Substitutions in an antibody Fv modelled against a MazG domain

The target is an NTP pyrophosphohydrolase MazG putative catalytic core domain-containing protein, possibly one domain of it: MRLNDFAEDVHQIAVEHGWWIKPPSFPEVIALCHSELSEALEEYRKGKGANETYVINGAPQGIPFELADVILRILDYCGHEGIDIERCLEEKNNFNRNRTFMHGGKVI

The starting Fv: VH: QVQLVQSGAEVKKPGASVKVSCKAFGYDFTSYRIHWVRQAPGQGLEWVGWITLSYDGTSYAQKFQGRVTMTRDTSISTAYMELSRLRSDDTAVYYCARKLFGGPNGLESWGQGTMVTVSS VL: DIQMTQSPSSVSASVGDRVTIACQASQYVNIYLNWYQQRPGKAPQLLIYKASTLQSGVPSRFSGSGSGTDFTLTINSLQPEDFATYYCQQGWIPPLTFGGGTKLEIK

Backbone model:
């Protein structure tokens, strides 16, 4: 599966469910991503394992699914804007592959 | 240069099936969806459906649901549309088109069209 | 389904004229509205996407505007190659739907 094609599917589903009738602003998209990350942190604080998943009322739960929610929100935005996220990921990963060890010797 | 090349014209009898091919050149075939649009003689454009090419996903207009099947062969960069139980009002030019990347579902590159004639 | 209504269905104009074509959606479509040109015997070609963004290679005499339900294509200073049929298309929710077309003919 190509990530850009999946992003288009994610965005089309979001549109069909009315999530873009009142389009979220970019800061709102970012805030909602932080909210999903907080849910993942709460699963961890409950003592859930990194690969531990379960179902409540037919809805998938656990750290993996909260992290998936963040990714789906990012991909929804990419599908809306036409951001070539595959290219960006490839370029950034290649940049990191060639990065100097431990930030060029800096403490952080 | 992006190019979509379609199979040749077809003449069919009512009740038969037709399978139209659309071969892609000049880009990574699996990176873009393919849409199918038809145009009856002297008429406007009518969307038939789309197919995702990196995985098995389709969306068909309701009037074609149950009669249309869209497939792909990624090894030869080719998409297919098969329409069954043909009727005289299926007579049209059938186009494949590559989806513009991003939210508007614009169709940026079109094949030359395939005339399908259904006559008794 | 979202119905797309184009007006006028045909227009006669002269080289150098300014032409405006209207497109109305039966439901809200944001700016997910695209315009196509189809010359006789040819496949359609994308002119404008996202209501107002010109596709690469499209002359600047073409412009689009609108949002929500009401959209306009404008052609300034018509050229001989502009005599064709124009279609709007909503890309918001499947089934994707086209307007009925506007045939632009030489006067």

HC and LC mark the antibody's heavy and light chains, and residues without either prefix belong to the target. Numbering is sequential along each chain. All structures and outcomes here are predictions, and none rests on a binding measurement.

The site combines helices and loops. Arg2 lies near the N-terminus, followed by a helix displaying acidic Asp5, Glu8 and Asp9, then His11, Gln12, Val15 and Glu16. Loop residues Trp20 and Ile21 and the stretch from Cys78 to Arg87 also contribute. Each variant is made from and compared with the reference, the best design so far, which is initially the starting Fv.

1. What is the effect of HC L100H, in CDR-H3? Result: The substitution is predicted to be tolerated, with no clear gain, so the reference stays. HC Leu100 only grazes Glu8, and histidine finds no lasting partner, which suggests that this side chain contributes little directly. Salt bridges appear elsewhere, from HC Arg33 to Glu8 and from LC Lys50 to Glu81, without evident benefit.

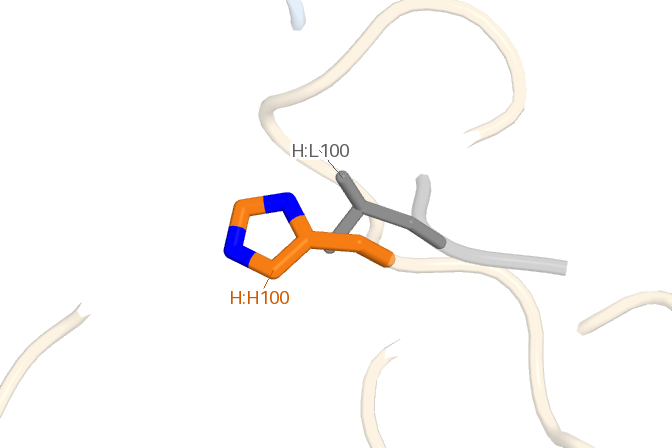
HC L100H, with the old side chain gray and the new one orange; target residues, blue in close-ups, are too distant to appear here. Here and below, any dashes link polar atoms that lie close in one sampled model; the text follows the consensus of the predictions, so the two can differ.

2. How does HC R33T, in CDR-H1, compare with the reference? Result: It is predicted to weaken binding and is dropped. HC Arg33 forms salt bridges with Asp5 and Asp9 on the acidic helix. The variant cannot be placed reliably on the target, but a short, neutral threonine presumably lacks both the reach and the charge for these carboxylates.

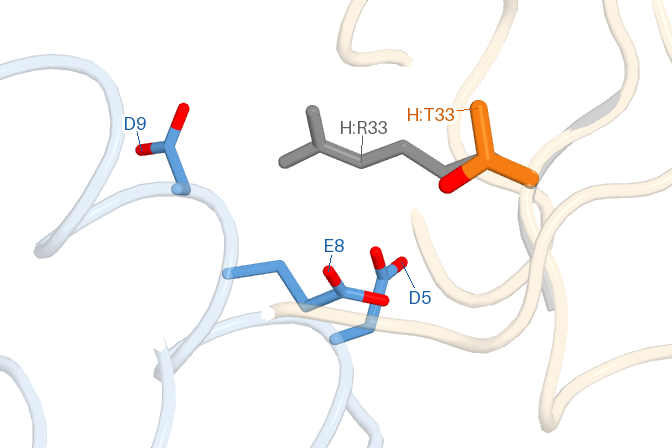
HC R33T, overlaid on the reference pose beside Asp5, Glu8 and Asp9.

3. What follows from LC Y32F, in CDR-L1? Result: The calculation disfavors it, and tyrosine stays. LC Tyr32 rests against His11 and hydrogen-bonds to His11 and His80. Phenylalanine keeps the ring but lacks the hydroxyl, so lost hydrogen bonding is a likely cause, although the variant's own geometry is uncertain.

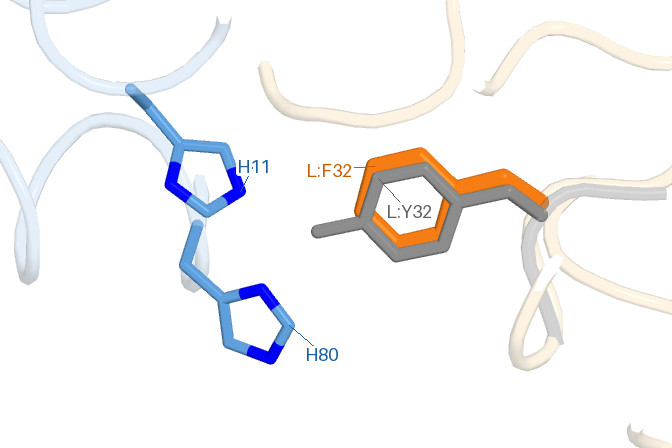
LC Y32F beside His11 and His80.

4. How does HC T30Q/G103Y, spanning CDR-H1 and CDR-H3, fare? Result: This variant scores below the reference and is set aside. HC Thr30 hydrogen-bonds to Arg2, while HC Gly103 makes a main-chain hydrogen bond with the backbone of Gly79. A bulky tyrosine might hinder that close approach, but no dependable structure emerges and either substitution could be responsible.

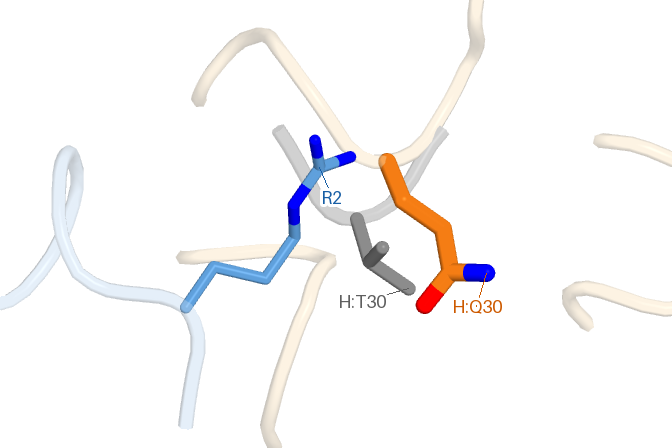
HC T30Q beside Arg2.

5. What happens with HC T30D/G103V at the same positions? Result: The pair scores about level with the reference and is not adopted. HC Asp30 only brushes Arg2 and Asp5, and HC Val103 has no persistent contact, so the original hydrogen bonds at both positions disappear. The contacts do not explain why this costs so little.

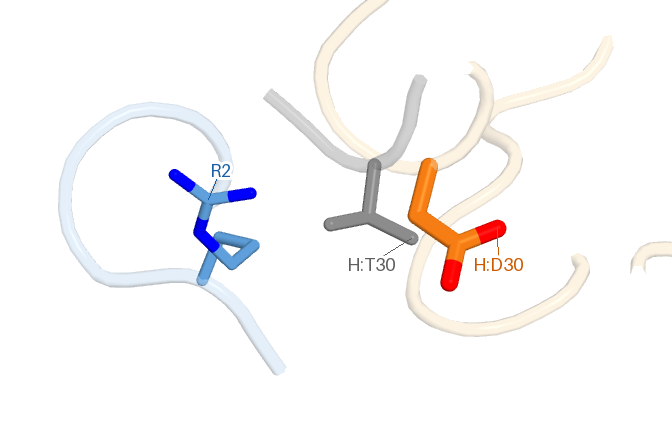
HC T30D beside Arg2.

6. What does HC F101V/N105T do within CDR-H3? Result: It is predicted to impair binding, and neither substitution is kept. HC Phe101 lies against Asn4, Glu8, Gly82, Ile83 and Asp84, bridging separate segments of the target, and HC Asn105 hydrogen-bonds to Gln12. Valine probably covers less of that surface, and threonine may miss Gln12. The variant's placement is unresolved, and the two effects cannot be separated.

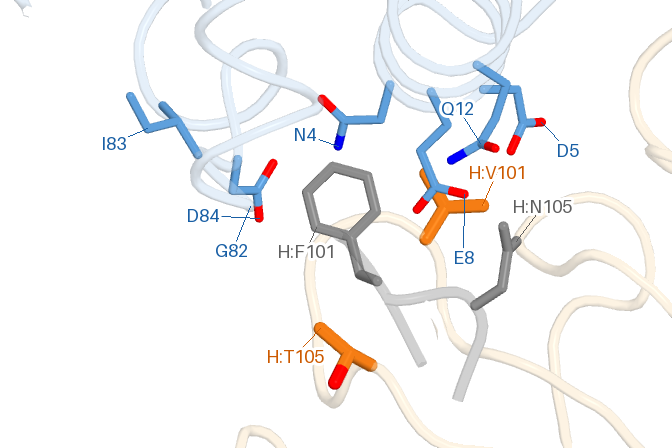
HC F101V/N105T with Asn4, Glu8, Gln12 and Gly82 through Asp84.

7. Where does HC F29S, in CDR-H1, rank? Result: It scores below the reference and is discarded. HC Phe29 has no sustained contact with the target, and the variant yields no trustworthy complex, so contacts offer no explanation. A phenylalanine here commonly points into the antibody and supports the loop; serine may therefore unsettle the neighbors that engage Arg2.

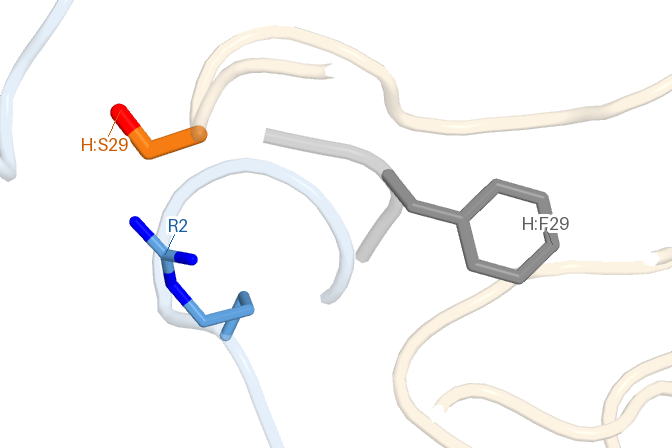
HC F29S, overlaid on the reference pose near Arg2.

8. What comes of combining HC G103S with LC Y32L? Result: The combination is predicted to be damaging, leaving the reference unchanged. It alters both the CDR-H3 residue that meets the Gly79 backbone and the CDR-L1 residue that meets His11 and His80. Leucine cannot reproduce tyrosine's side-chain hydrogen bonds, a reading consistent with LC Y32F. With the binding mode uncertain, serine may also contribute.

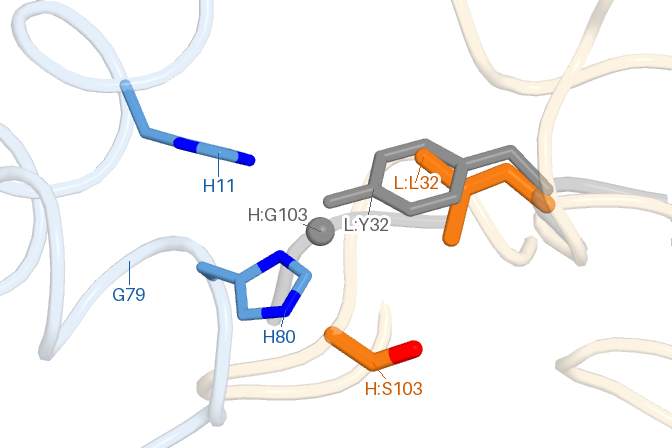
HC G103S and LC Y32L, overlaid on the reference pose with His11, Gly79 and His80.

9. And if LC Y32L is paired with HC Y55F, in CDR-H2? Result: This variant is also disfavored by the calculation and dropped. HC Tyr55 sits against Met1 and Asp5, packing that phenylalanine could in principle preserve, though no reliable model confirms it. Suspicion falls on LC Y32L, because every variant lacking that tyrosine scores lower, but HC Y55F is not tested alone.

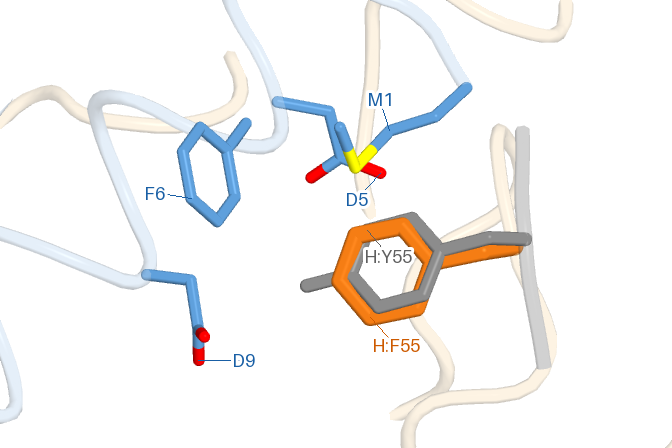
HC Y55F, overlaid on the reference pose with Met1, Asp5, Phe6 and Asp9.

10. How does the design respond to HC S54D, in CDR-H2? Result: Binding is predicted to weaken, so serine remains. HC Ser54 fits against Met1 and Arg2, hydrogen-bonding to the Arg2 backbone and to Asp5. Where the aspartate settles is unclear, but it removes a hydroxyl donor and would plausibly be repelled by Asp5.

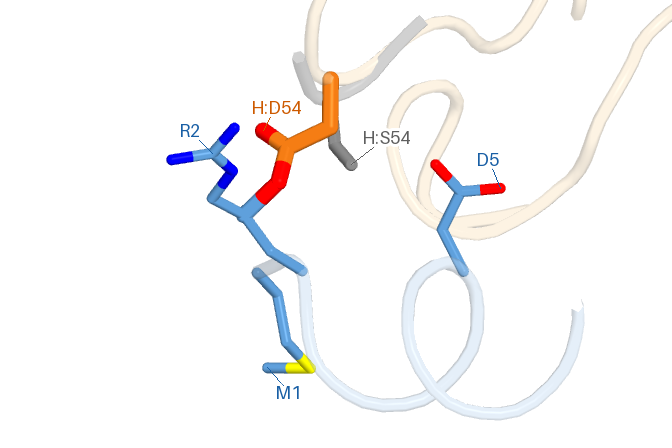
HC S54D beside Met1, Arg2 and Asp5.

11. What is the effect of HC T52S, in the same loop? Result: It is predicted to improve binding and becomes the reference. HC Thr52 scarcely reaches Asp5, whereas HC Ser52 hydrogen-bonds to it. Removing the methyl group may free the hydroxyl to turn toward the carboxylate. HC Arg33 also gains a hydrogen bond to the Asp5 backbone, while packing is lost between HC Trp50 and Gln12 and between HC Phe101 and Asp84.

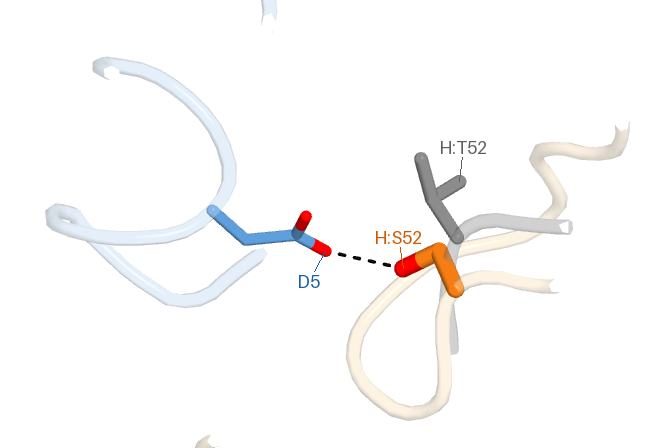
HC T52S beside Asp5.

12. How does HC S31K, in CDR-H1, fare? Result: The substitution is predicted to be advantageous and joins HC T52S in the reference. HC Ser31 hydrogen-bonds to Arg2; lysine instead lies against Arg2 and forms a salt bridge with Asp84. Its length probably carries the positive charge past the arginine to an acidic partner. Hydrogen bonds also appear from HC Tyr55 to Asp9 and from the HC Gly102 backbone to Glu8.

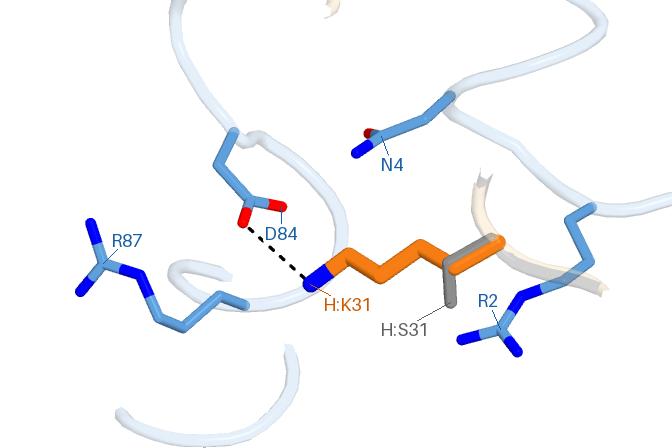
HC S31K with Arg2, Asn4, Asp84 and Arg87.

13. What does HC G103N do on its own? Result: It scores far below the reference, and glycine is retained. The variant has no well-defined placement, so the fate of the backbone hydrogen bond to Gly79 is unknown. Asparagine may distort the loop or bury an unsatisfied amide. Size alone is an incomplete explanation, since valine is tolerated here alongside HC T30D.

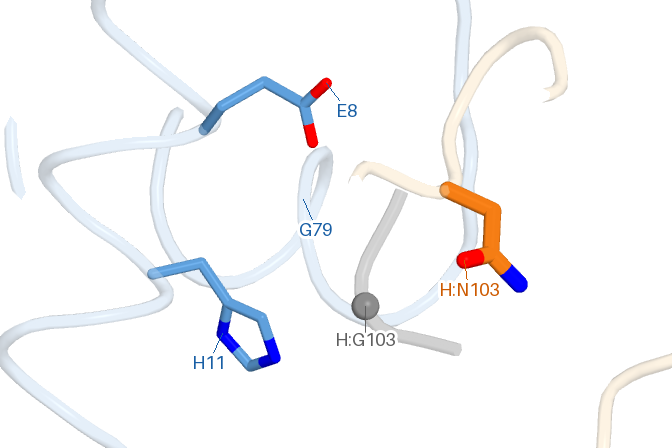
HC G103N, overlaid on the reference pose with Glu8, His11 and Gly79.

14. What follows from LC K50F/I93L, in CDR-L2 and CDR-L3? Result: The pair is favored by the calculation, and both substitutions enter the reference. LC Lys50 makes a salt bridge with Glu81 and hydrogen bonds to the His80 and Glu81 backbone; phenylalanine trades these for packing against His80. LC Ile93 only skims Gln12, Val15 and Glu16, whereas leucine settles against Glu16. Elsewhere, HC Gly103 gains a backbone hydrogen bond with His80, LC Tyr32 reaches Val15 and LC Trp92 reaches Ile21, while the hydrogen bonds from HC Gly102 to Glu8 and from LC Tyr32 to His80 are lost. Closer packing seems to outweigh the polar losses, though neither substitution can be credited alone.

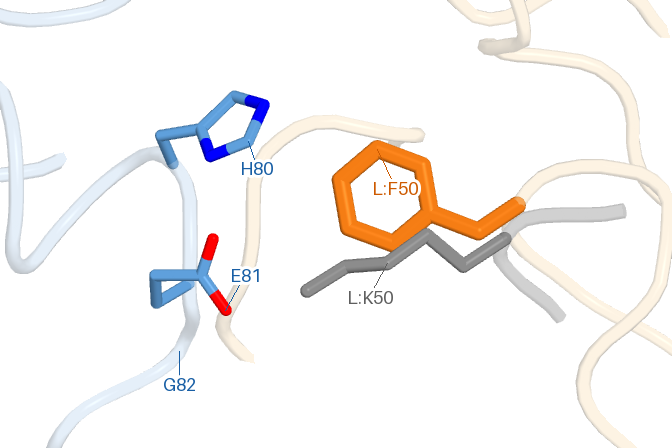
LC K50F beside His80, Glu81 and Gly82.

15. How does HC S54K, in CDR-H2, compare? Result: It is predicted to be severely damaging and is rejected. Lysine might seem a match for Asp5, but it replaces a serine that already bonds to Asp5 and the Arg2 backbone. No convincing complex is obtained. Since both charges are disfavored here, the position probably calls for a small, neutral hydrogen-bonding side chain.

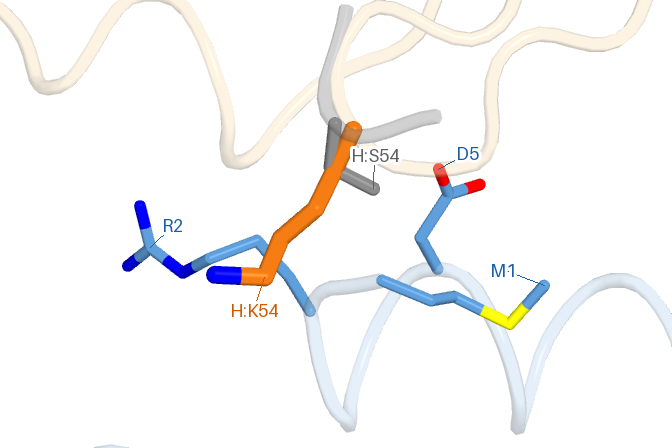
HC S54K, overlaid on the reference pose with Met1, Arg2 and Asp5.

The best design overall is variant 14, carrying HC S31K/T52S and LC K50F/I93L. It scores far above the starting Fv, and its interface is predicted with moderate confidence.

Its sequence: VH: QVQLVQSGAEVKKPGASVKVSCKAFGYDFTKYRIHWVRQAPGQGLEWVGWISLSYDGTSYAQKFQGRVTMTRDTSISTAYMELSRLRSDDTAVYYCARKLFGGPNGLESWGQGTMVTVSS VL: DIQMTQSPSSVSASVGDRVTIACQASQYVNIYLNWYQQRPGKAPQLLIYFASTLQSGVPSRFSGSGSGTDFTLTINSLQPEDFATYYCQQGWLPPLTFGGGTKLEIK

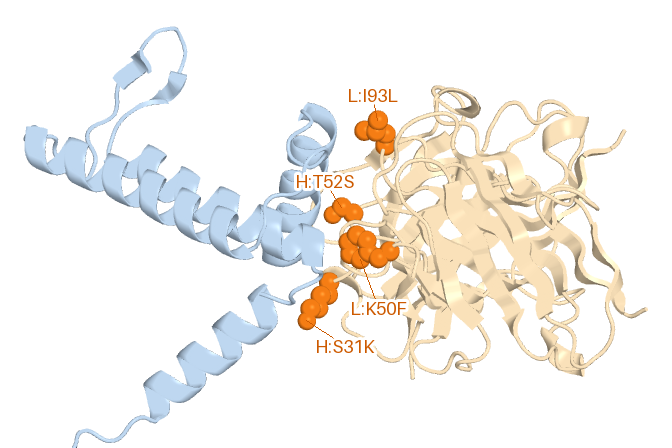
The final complex, with the target pale blue, the antibody pale orange and side chains that differ from the start as orange spheres.

On the heavy chain, the predictions favor long, basic side chains facing the target's acids: HC Lys31 for Asp84 and HC Arg33 for Asp5. Close to Asp5, they favor small hydroxyl side chains at HC positions 52 and 54. HC Phe101 spans Asn4, Ala7, Glu8, Gly82 and Ile83, and HC Gly103 meets the backbone of Gly79 and His80. Salt bridges from HC Asp28 to Arg2 and from HC Lys99 to Glu8 also feature, though neither position is varied.

On the light chain, the predictions favor tyrosine at LC position 32, with its hydroxyl at His11, and the combination of LC Phe50 against His80 with LC Leu93 against Glu16. The unvaried LC Tyr28 and LC Trp92 add aromatic packing around Val15, Trp20 and Ile21.

The predictions argue against either charge at HC position 54, asparagine at HC position 103, threonine in place of HC Arg33 and loss of the LC Tyr32 hydroxyl. They also favor keeping HC Phe29 over serine, even though it has no lasting contact with the target.